# Shaping a minibinder against a Cro protein

The target is a Cro protein from Pseudomonadaceae, or possibly one domain of it: MKEIPLSDLVAEKGLAVVADALGCSAVAIHKAVNLNRKIAITIQEDGSYTAEERRPFPSQPKRQHHIKAA

The starting design is a 79-residue minibinder: DLNMSVDEVLALQQSIAEEMGSPIARGIVEAGRWKARRRAGEDDAEVARDLAEEFLEFLREERPKYPDALREFERRLAQ

Folding the sequences together gives this model.
Amino acid sequence: MKEIPLSDLVAEKGLAVVADALGCSAVAIHKAVNLNRKIAITIQEDGSYTAEERRPFPSQPKRQHHIKAA
Amino acid sequence: DLNMSVDEVLALQQSIAEEMGSPIARGIVEAGRWKARRRAGEDDAEVARDLAEEFLEFLREERPKYPDALREFERRLAQ
């Protein structure tokens, strides 16, 4: 079982190949890479791709609703 | 709603991607060609609309960097 960051896999195989293998939108993959989402792809022995995303704990991202100090 | 075939949409997308000089845009167009191939048995107008909508989503995301691309794509779709 081999694990590769999504961004590395896209750089190595190209967006079209990865989108086809994951069965999802190429635009969605581009957005995920552009937002630096921590997605790792596992390439199974049968050649299929599975994906896992690591998210911070607590589940709310650091992109805060910045309210003016007052 | 579109007056364009799948092949015409893909050709337009390719032209826009080349004008942008964006490797990501070229990758999205290539992904669209794969999708069109997989959906070759479906209604051409439906597939064309889906491809156009996906590319619009991408161009909206990239609008700050490539504002003219979205405008040109929308203009050509309306023809």
């Amino acid at each position: 079982m081999k694990e590769i960051p999504l961004s590395d896999l896209v750089a190595e195989k190209g967006l079209a190949v990865v989108a086809d293998a994951l069965g999802c939108s190429a635009v969605a993959i581009h957005k995920a890479v552009n937002l630096n989402r921590k997605i790792a792809i596992t390439i199974q022995e049968d050649g299929s791709y599975t994906a896992e995303e690591r998210r911070p704990f607590p589940s709310q991202p650091k992109r805060q609703h910045h309210i003016k100090a007052a | 709603d579109l007056n364009m075939s799948v092949d015409e949409v893909l050709a337009l997308q390719q032209s826009i991607a080349e004008e942008m000089g964006s490797p990501i845009a070229r990758g999205i167009v290539e992904a669209g060609r794969w999708k069109a191939r997989r959906r070759a048995g479906e209604d051409d107008a439906e597939v064309a609309r889906d491809l156009a909508e996906e590319f619009l989503e991408f161009l909206r995301e990239e609008r700050p960097k490539y504002p003219d691309a979205l405008r040109e794509f929308e203009r050509r779709l309306a023809q």

The site on the target spans two helical stretches. One carries Leu15, Ala16, Val17 and Asp20, the other Ala26, Val27, His30 and Lys31, and a loop from Gly23 to Ser25 helps connect them. The binder meets this surface with its second and third helices.

All structures and outcomes here are computed predictions, not experimental measurements. Each trial alters the best design so far, called the parent, and is judged against it.

## Where the two helices meet the target

Trial 1 changes the binder's arginine 38 to valine and phenylalanine 58 to isoleucine, which appears detrimental to predicted binding. In the parent, Arg38 on helix 2 forms a salt bridge with the target's Asp20, while Phe58 on helix 3 rests against the target's Val27 and His30. The variant cannot be placed reliably on the target. Losing either the charge pair or the broad ring could be responsible, and neither change is kept.

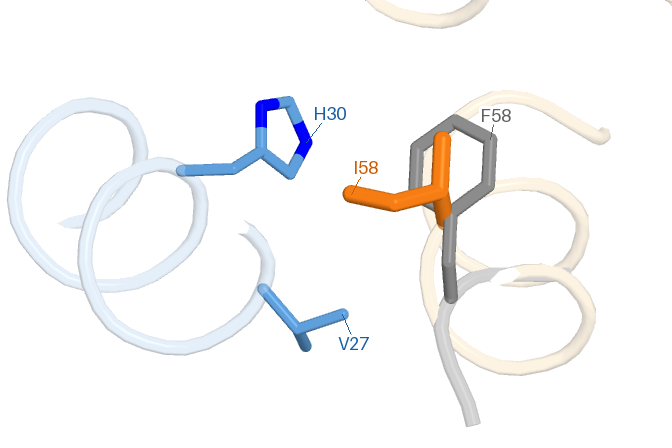
Phenylalanine 58 to isoleucine, with the old side chain in gray, the new one in orange and the target's Val27 and His30 in blue. The close-ups each come from a single predicted structure, whose polar contacts are dashed; the text follows the consensus of the predictions, so the two can differ.

Introduced together in trial 2, isoleucine 28 to phenylalanine and glutamate 62 to histidine are a predicted setback for binding. Ile28 on helix 2 lies against the target's Leu15 and Val27, and Glu62 on helix 3 hydrogen-bonds to the target's His30. No dependable complex emerges for the variant. A ring may be too bulky at position 28, though the two effects cannot be separated.

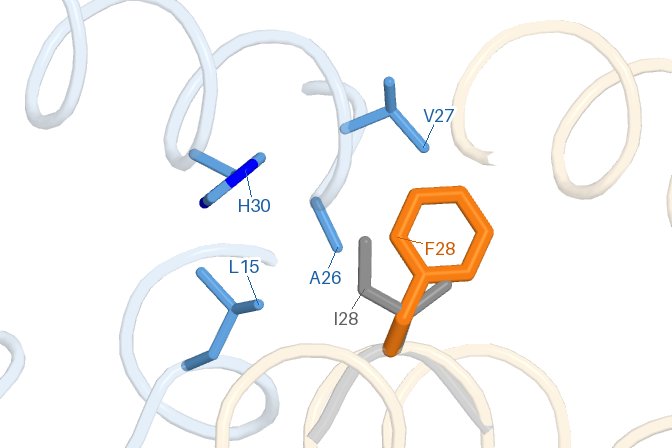
Isoleucine 28 to phenylalanine, overlaid on the parent's pose beside the target's Leu15, Ala26, Val27 and His30.

In trial 3, glutamate 61 to lysine and glutamate 62 to asparagine reduce modelled target engagement. These helix 3 neighbours contact the target's Lys31 and His30, respectively, in the parent. The variant's placement is uncertain, but a lysine at 61 would bring two positive charges together, a plausible source of repulsion.

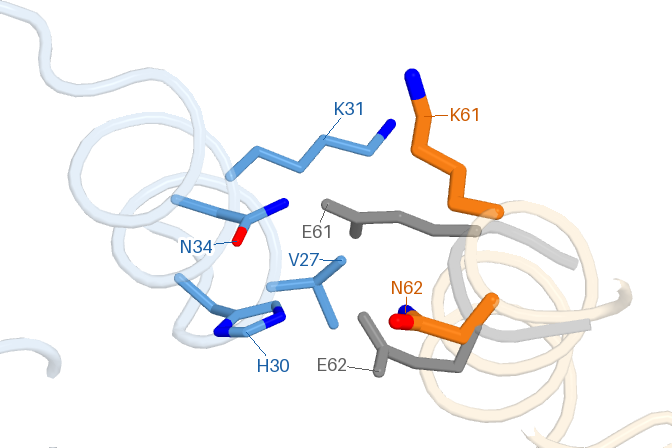
Glutamate 61 to lysine and glutamate 62 to asparagine, overlaid on the parent's pose near the target's His30 and Lys31.

Trial 4 pairs isoleucine 28 to valine with glutamate 57 to arginine, and for predicted binding the pair is detrimental. Valine offers less hydrophobic surface to the target's Leu15 and Val27. On helix 3, arginine reverses the charge that lets Glu57 form a salt bridge with the target's Lys31. Either could explain why no clear binding mode appears. The starting design remains the parent.

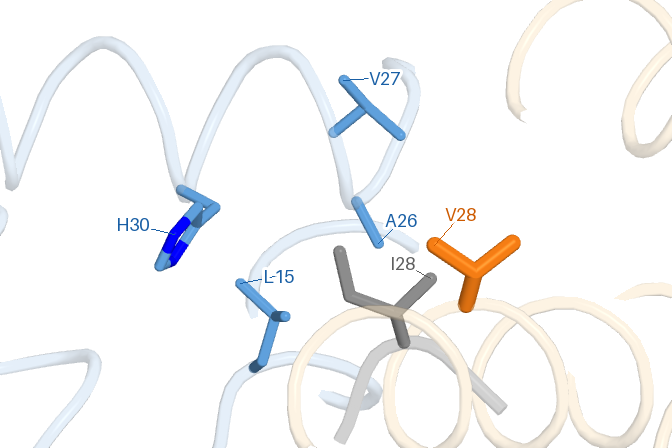
Isoleucine 28 to valine, with the target's Leu15, Ala26, Val27 and His30.

## The target helix from Leu15 to Asp20

In trial 5, glycine 27 to glutamate and tryptophan 34 to arginine, both on helix 2, appear beneficial to predicted binding. Gly27 only grazes the target's Leu15 and Ala16, whereas Glu27 hydrogen-bonds to the backbone of both and leans on Leu15. These residues begin a target helix, where exposed backbone NH groups generally welcome a carboxylate.

At position 34, tryptophan lies against the target's Val17 and Asp20. Arginine instead contacts Ala16 and Asp20, and answers the aspartate's charge with a salt bridge. The gain belongs to the pair, and both changes enter the new parent.

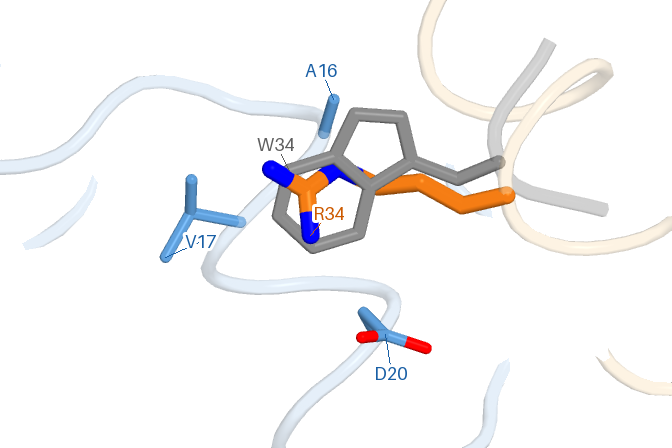
Tryptophan 34 to arginine, with the target's Ala16, Val17 and Asp20.

Trial 6 introduces isoleucine 24 to tyrosine, glutamate 27 to isoleucine, phenylalanine 58 to tryptophan and glutamate 62 to serine, together a large setback for predicted binding. Ile24 on helix 2, Phe58 and Glu62 all contact the target's His30 in the parent, so that residue's surroundings are remade at once. Isoleucine at 27 also cannot supply glutamate's hydrogen bonds. With no trustworthy complex, the loss cannot be assigned to one change.

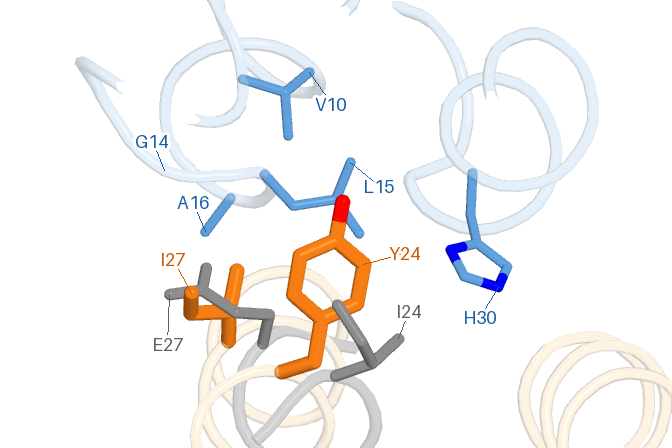
Glutamate 27 to isoleucine and isoleucine 24 to tyrosine, near the target's Leu15, Ala16 and His30.

## Helix 3 beside the target's Val27 and Lys31

In trial 7, glutamate 30 to phenylalanine and phenylalanine 58 to threonine lower computed engagement. Position 30 on helix 2 touches the target's Ala16 with either side chain. Thr58, however, loses the target's His30 and only brushes its Val27, suggesting that threonine is too small to cover this patch. The binder's Glu27 also loses its hydrogen bond to the target's Ala16.

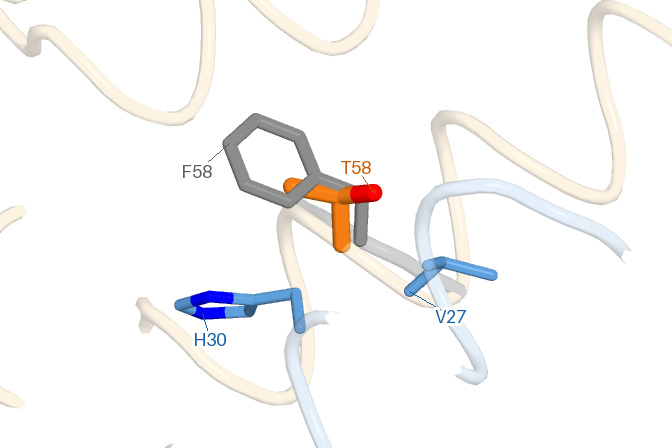
Phenylalanine 58 to threonine, with the target's Val27 and His30.

Trial 8 changes glutamate 61 to threonine, which for predicted binding is about neutral. Threonine sits against the target's Lys31 as glutamate does, so a negative charge here seems dispensable, perhaps because the binder's Glu57 already pairs with that lysine. The parent keeps Glu61.

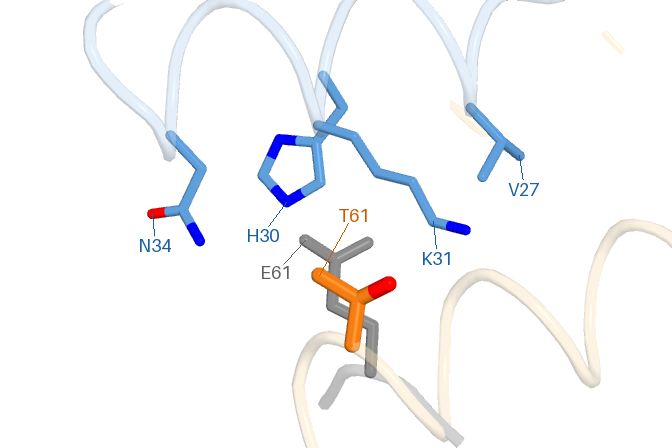
Glutamate 61 to threonine, with the target's Val27, His30, Lys31 and Asn34.

In trial 9, glutamate 27 to phenylalanine and glutamate 61 to asparagine appear strongly detrimental to predicted binding. The variant finds no convincing position on the target. Since position 61 tolerates threonine beside the target's Lys31, suspicion falls mainly on Phe27, whose ring cannot hydrogen-bond to the target backbone. A cost from asparagine is not ruled out.

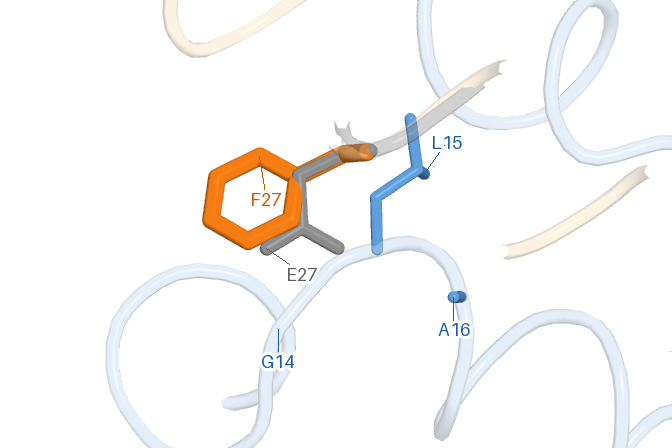
Glutamate 27 to phenylalanine, overlaid on the parent's pose beside the target's Gly14, Leu15 and Ala16.

## The middle of helix 2

Introduced alone in trial 10, alanine 31 to isoleucine is a predicted setback for binding. The binder's Ala31 contacts the target's Ala16, and isoleucine reaches Leu15 and Ala26 as well. Yet elsewhere Glu30 loses touch with the target's Ala16, and Glu57 loses its salt bridge to the target's Lys31. The larger side chain may act as a wedge, gaining local contact at the expense of the overall fit.

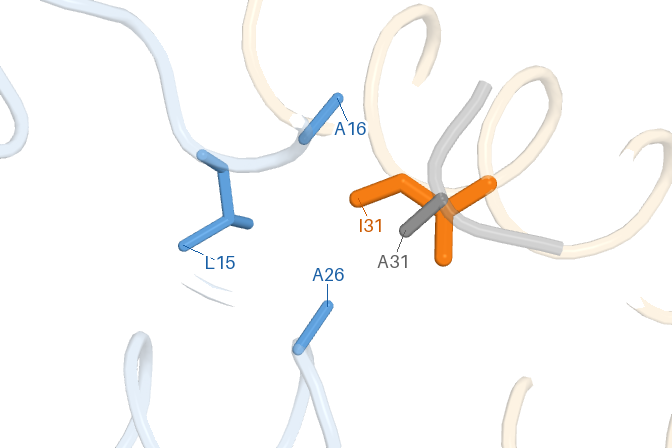
Alanine 31 to isoleucine, with the target's Leu15, Ala16 and Ala26.

Trial 11 combines alanine 31 to methionine, glutamate 54 to tyrosine, glutamate 57 to asparagine and glutamate 61 to histidine, and modelled engagement falls sharply. This adds bulk at 31 and at 54, a helix 3 position that skims the target's Ser25 and Val27. It also removes both acids facing the target's Lys31. Crowding and lost charge pairing are plausible causes, but the complex is too uncertain to confirm either.

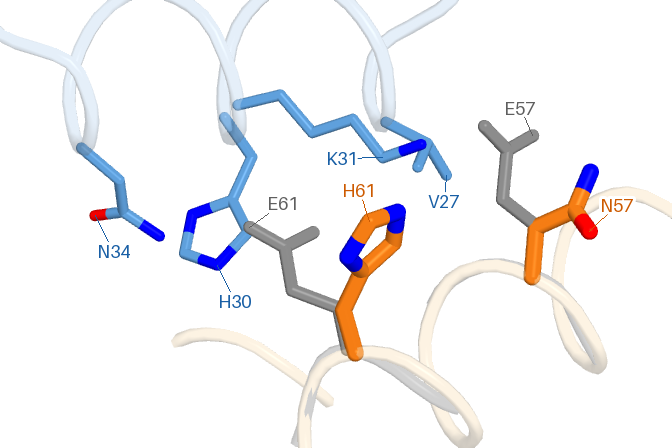
Glutamate 61 to histidine and glutamate 57 to asparagine, overlaid on the parent's pose near the target's Val27, His30 and Lys31.

Trial 12 changes glutamate 27 to leucine and arginine 34 to tryptophan, and for predicted binding this is highly detrimental. Leucine's side chain cannot hydrogen-bond to the backbone of the target's Leu15 and Ala16, and tryptophan cannot form a salt bridge with its Asp20. Giving up both polar anchors from trial 5 probably explains why the variant has no well-defined placement.

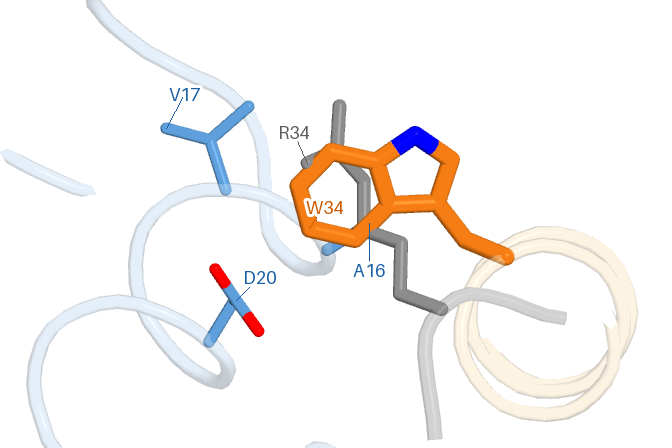
Arginine 34 to tryptophan, with the target's Ala16, Val17 and Asp20.

In trial 13, glutamate 27 to valine appears detrimental to predicted binding. This single change is enough to leave the complex unresolved, showing that the binder's Glu27 matters in its own right. Although the target's Leu15 and Ala16 are hydrophobic, every variant with a hydrophobic replacement here fares worse. Their backbone seems to be the more valuable partner.

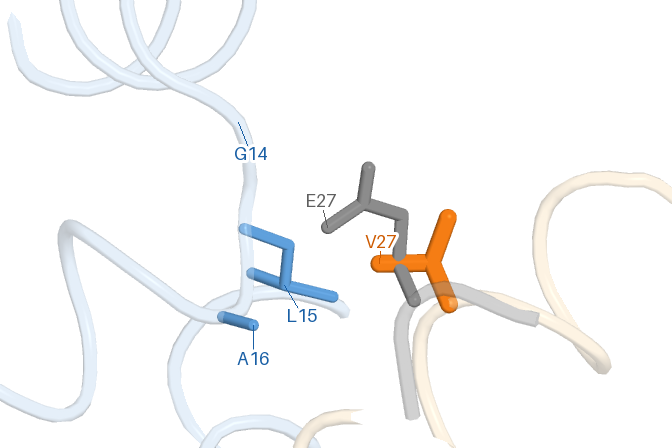
Glutamate 27 to valine, with the target's Gly14, Leu15 and Ala16.

Introduced in trial 14, glycine 32 to asparagine and arginine 34 to glutamine are a setback for computed binding. Position 32 makes no lasting target contact either way. Gln34 gives up the salt bridge to the target's Asp20 and only just reaches its Ala16. The binder also loses the hydrogen bond from Glu27 to that alanine and the salt bridge from Glu57 to the target's Lys31. Arg34 may steady the wider interface, though Asn32 could also disturb the binder's fold.

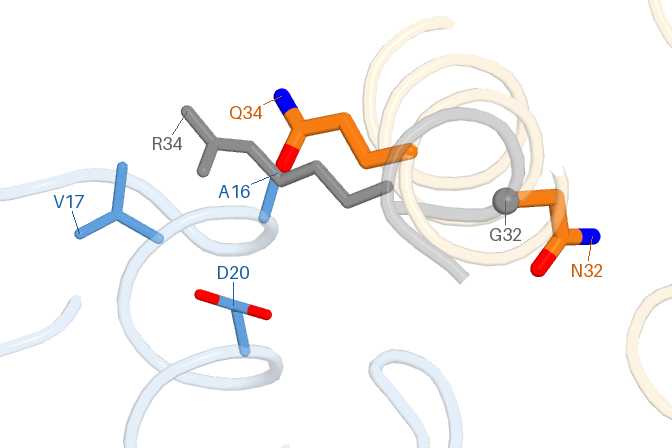
Arginine 34 to glutamine and glycine 32 to asparagine, with the target's Ala16, Val17 and Asp20.

In trial 15, alanine 31 to glycine improves predicted engagement. Glycine makes only faint contact with the target's Ala16 and Ala26, and Glu61 loses its contact with the target's Lys31, so the contacts alone do not explain the gain. One reading, consistent with the isoleucine and methionine variants, is that less bulk lets helix 2 settle more comfortably. Gly31 is carried forward.

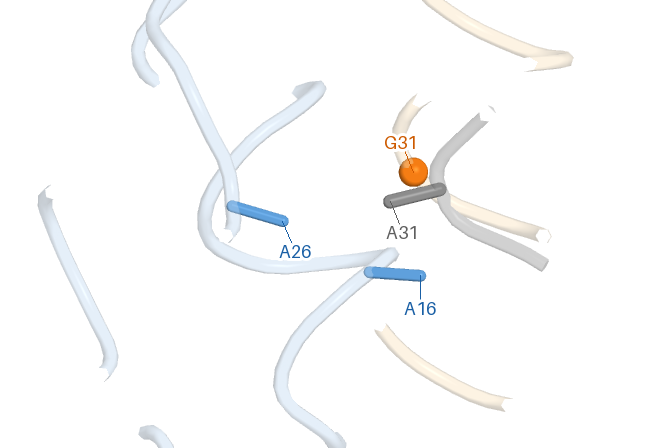
Alanine 31 to glycine, with the target's Ala16 and Ala26.

## Around the target's His30 and Ser25

Trial 16 changes glutamate 46 to alanine and glutamate 62 to asparagine, both on helix 3, and for predicted binding the pair is beneficial. Position 46 has no persistent target contact, and Asn62 gives up the hydrogen bond to the target's His30. Glu61 regains the target's Lys31, while Ile28 loses the target's Leu15 and Ala26. These shifts offer no clear explanation, but both changes join the parent. Asn62 also appears in trial 3, which makes Lys61 the likelier problem there, although the parents differ.

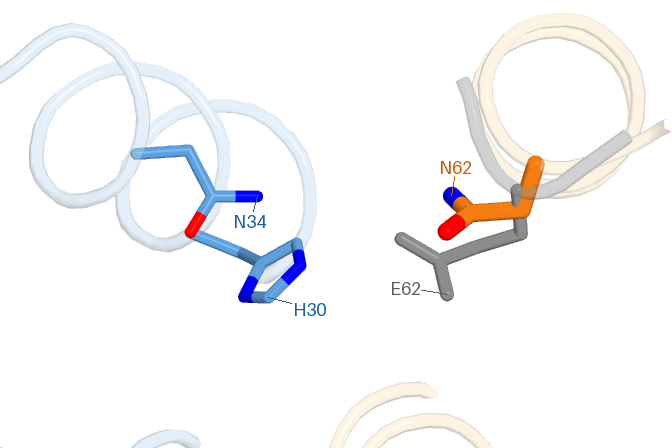
Glutamate 62 to asparagine, with the target's His30 and Asn34.

In trial 17, lysine 35 to glutamine, aspartate 43 to serine, glutamate 53 to arginine and glutamate 54 to aspartate together appear beneficial to predicted binding. Position 35 on helix 2 grazes the target's Ser25 before and after. Neither 43, in a loop, nor 53, on helix 3, holds a regular target contact.

The visible difference is at 54. Glutamate only skims the target's Ser25 and Val27, whereas the shorter aspartate hydrogen-bonds to the serine and nestles against the valine. That makes Asp54 a plausible contributor, though it is not tested alone. All four changes are kept.

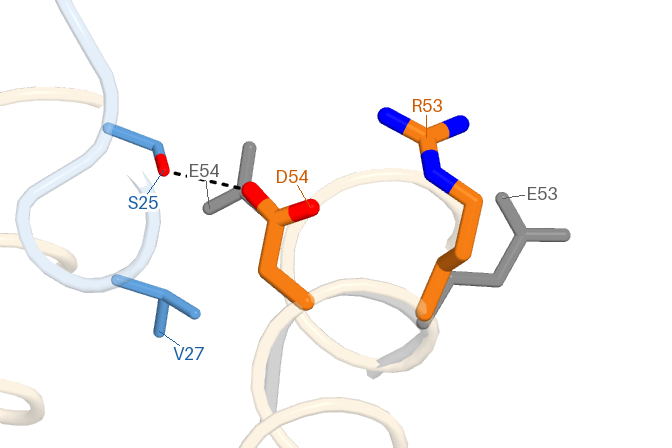
Glutamate 54 to aspartate and glutamate 53 to arginine, with the target's Ser25 and Val27.

Introduced in trial 18, arginine 34 to glutamate and aspartate 54 to leucine are a major setback for predicted binding. Glu34 would face the target's Asp20 with a like charge, and leucine's side chain cannot hydrogen-bond to the target's Ser25. Either could account for the lack of a credible complex, and the parent stands.

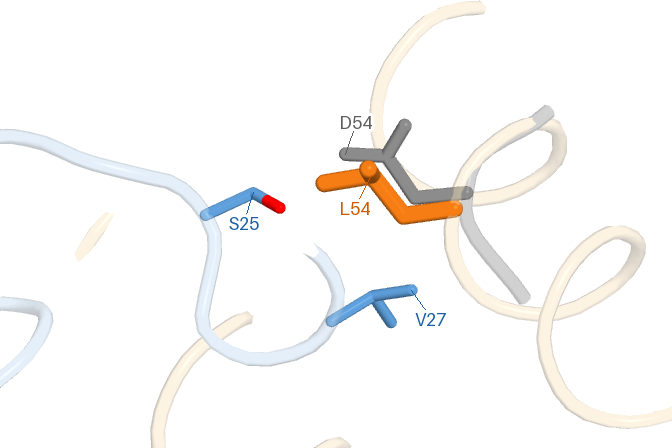
Aspartate 54 to leucine, overlaid on the parent's pose beside the target's Ser25 and Val27.

In trial 19, isoleucine 28 to phenylalanine and arginine 34 to alanine greatly reduce modelled engagement. Alanine cannot pair with the target's Asp20, and, as in trial 2, phenylalanine may crowd the spot where Ile28 meets the target's Val27. The variant cannot be positioned with any certainty, and both changes are dropped.

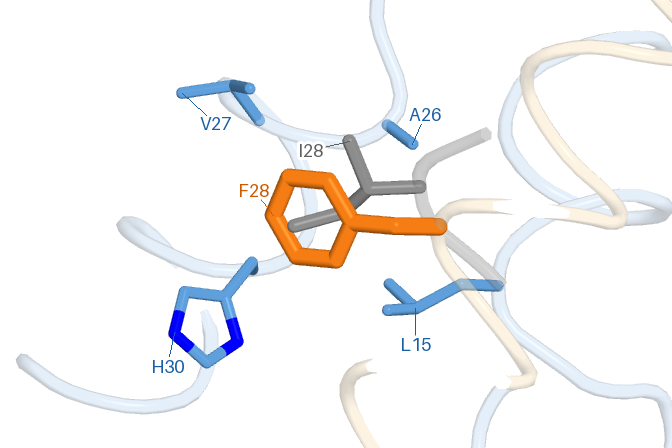
Isoleucine 28 to phenylalanine, with the target's Leu15, Ala26, Val27 and His30.

## The interface as a whole

The best design overall is the one from trial 17: DLNMSVDEVLALQQSIAEEMGSPIAREIVEGGRRQARRRAGESDAAVARDLARDFLEFLRENRPKYPDALREFERRLAQ

It carries Glu27 and Arg34 from trial 5, Gly31 from trial 15, Ala46 and Asn62 from trial 16, and Gln35, Ser43, Arg53 and Asp54 from trial 17. Its predicted binding is far better than the starting design's, and its interface is modelled with confidence.

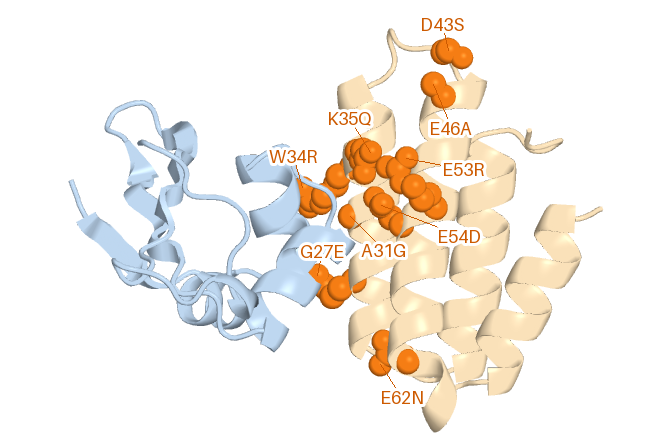
The final complex, with the target in pale blue, the binder in pale orange and side chains that differ from the start as orange spheres.

On binder helix 2, the predictions favor a glutamate at 27 to hydrogen-bond with the backbone of the target's Leu15 and Ala16, and arginines at 34 and 38 to pair with its Asp20. Between them, position 31 does best as glycine. On helix 3, they favor an aspartate at 54 for the target's Ser25 and an acid at 57 for its Lys31. Glu61 also pairs with that lysine in the final design, although threonine serves about as well in an earlier parent.

Hydrophobic contact comes from the binder's Ile24, Ile28 and Phe58, which cover the target's Val27 and His30. Only positions 27, 31 and 61 are tested singly, so the other preferences are less certain.

The predictions argue against hydrophobic residues at 27, added bulk at 28 or 31, a smaller side chain at 58, loss of the positive charge at 34, and like charges opposite the target's Asp20 or Lys31.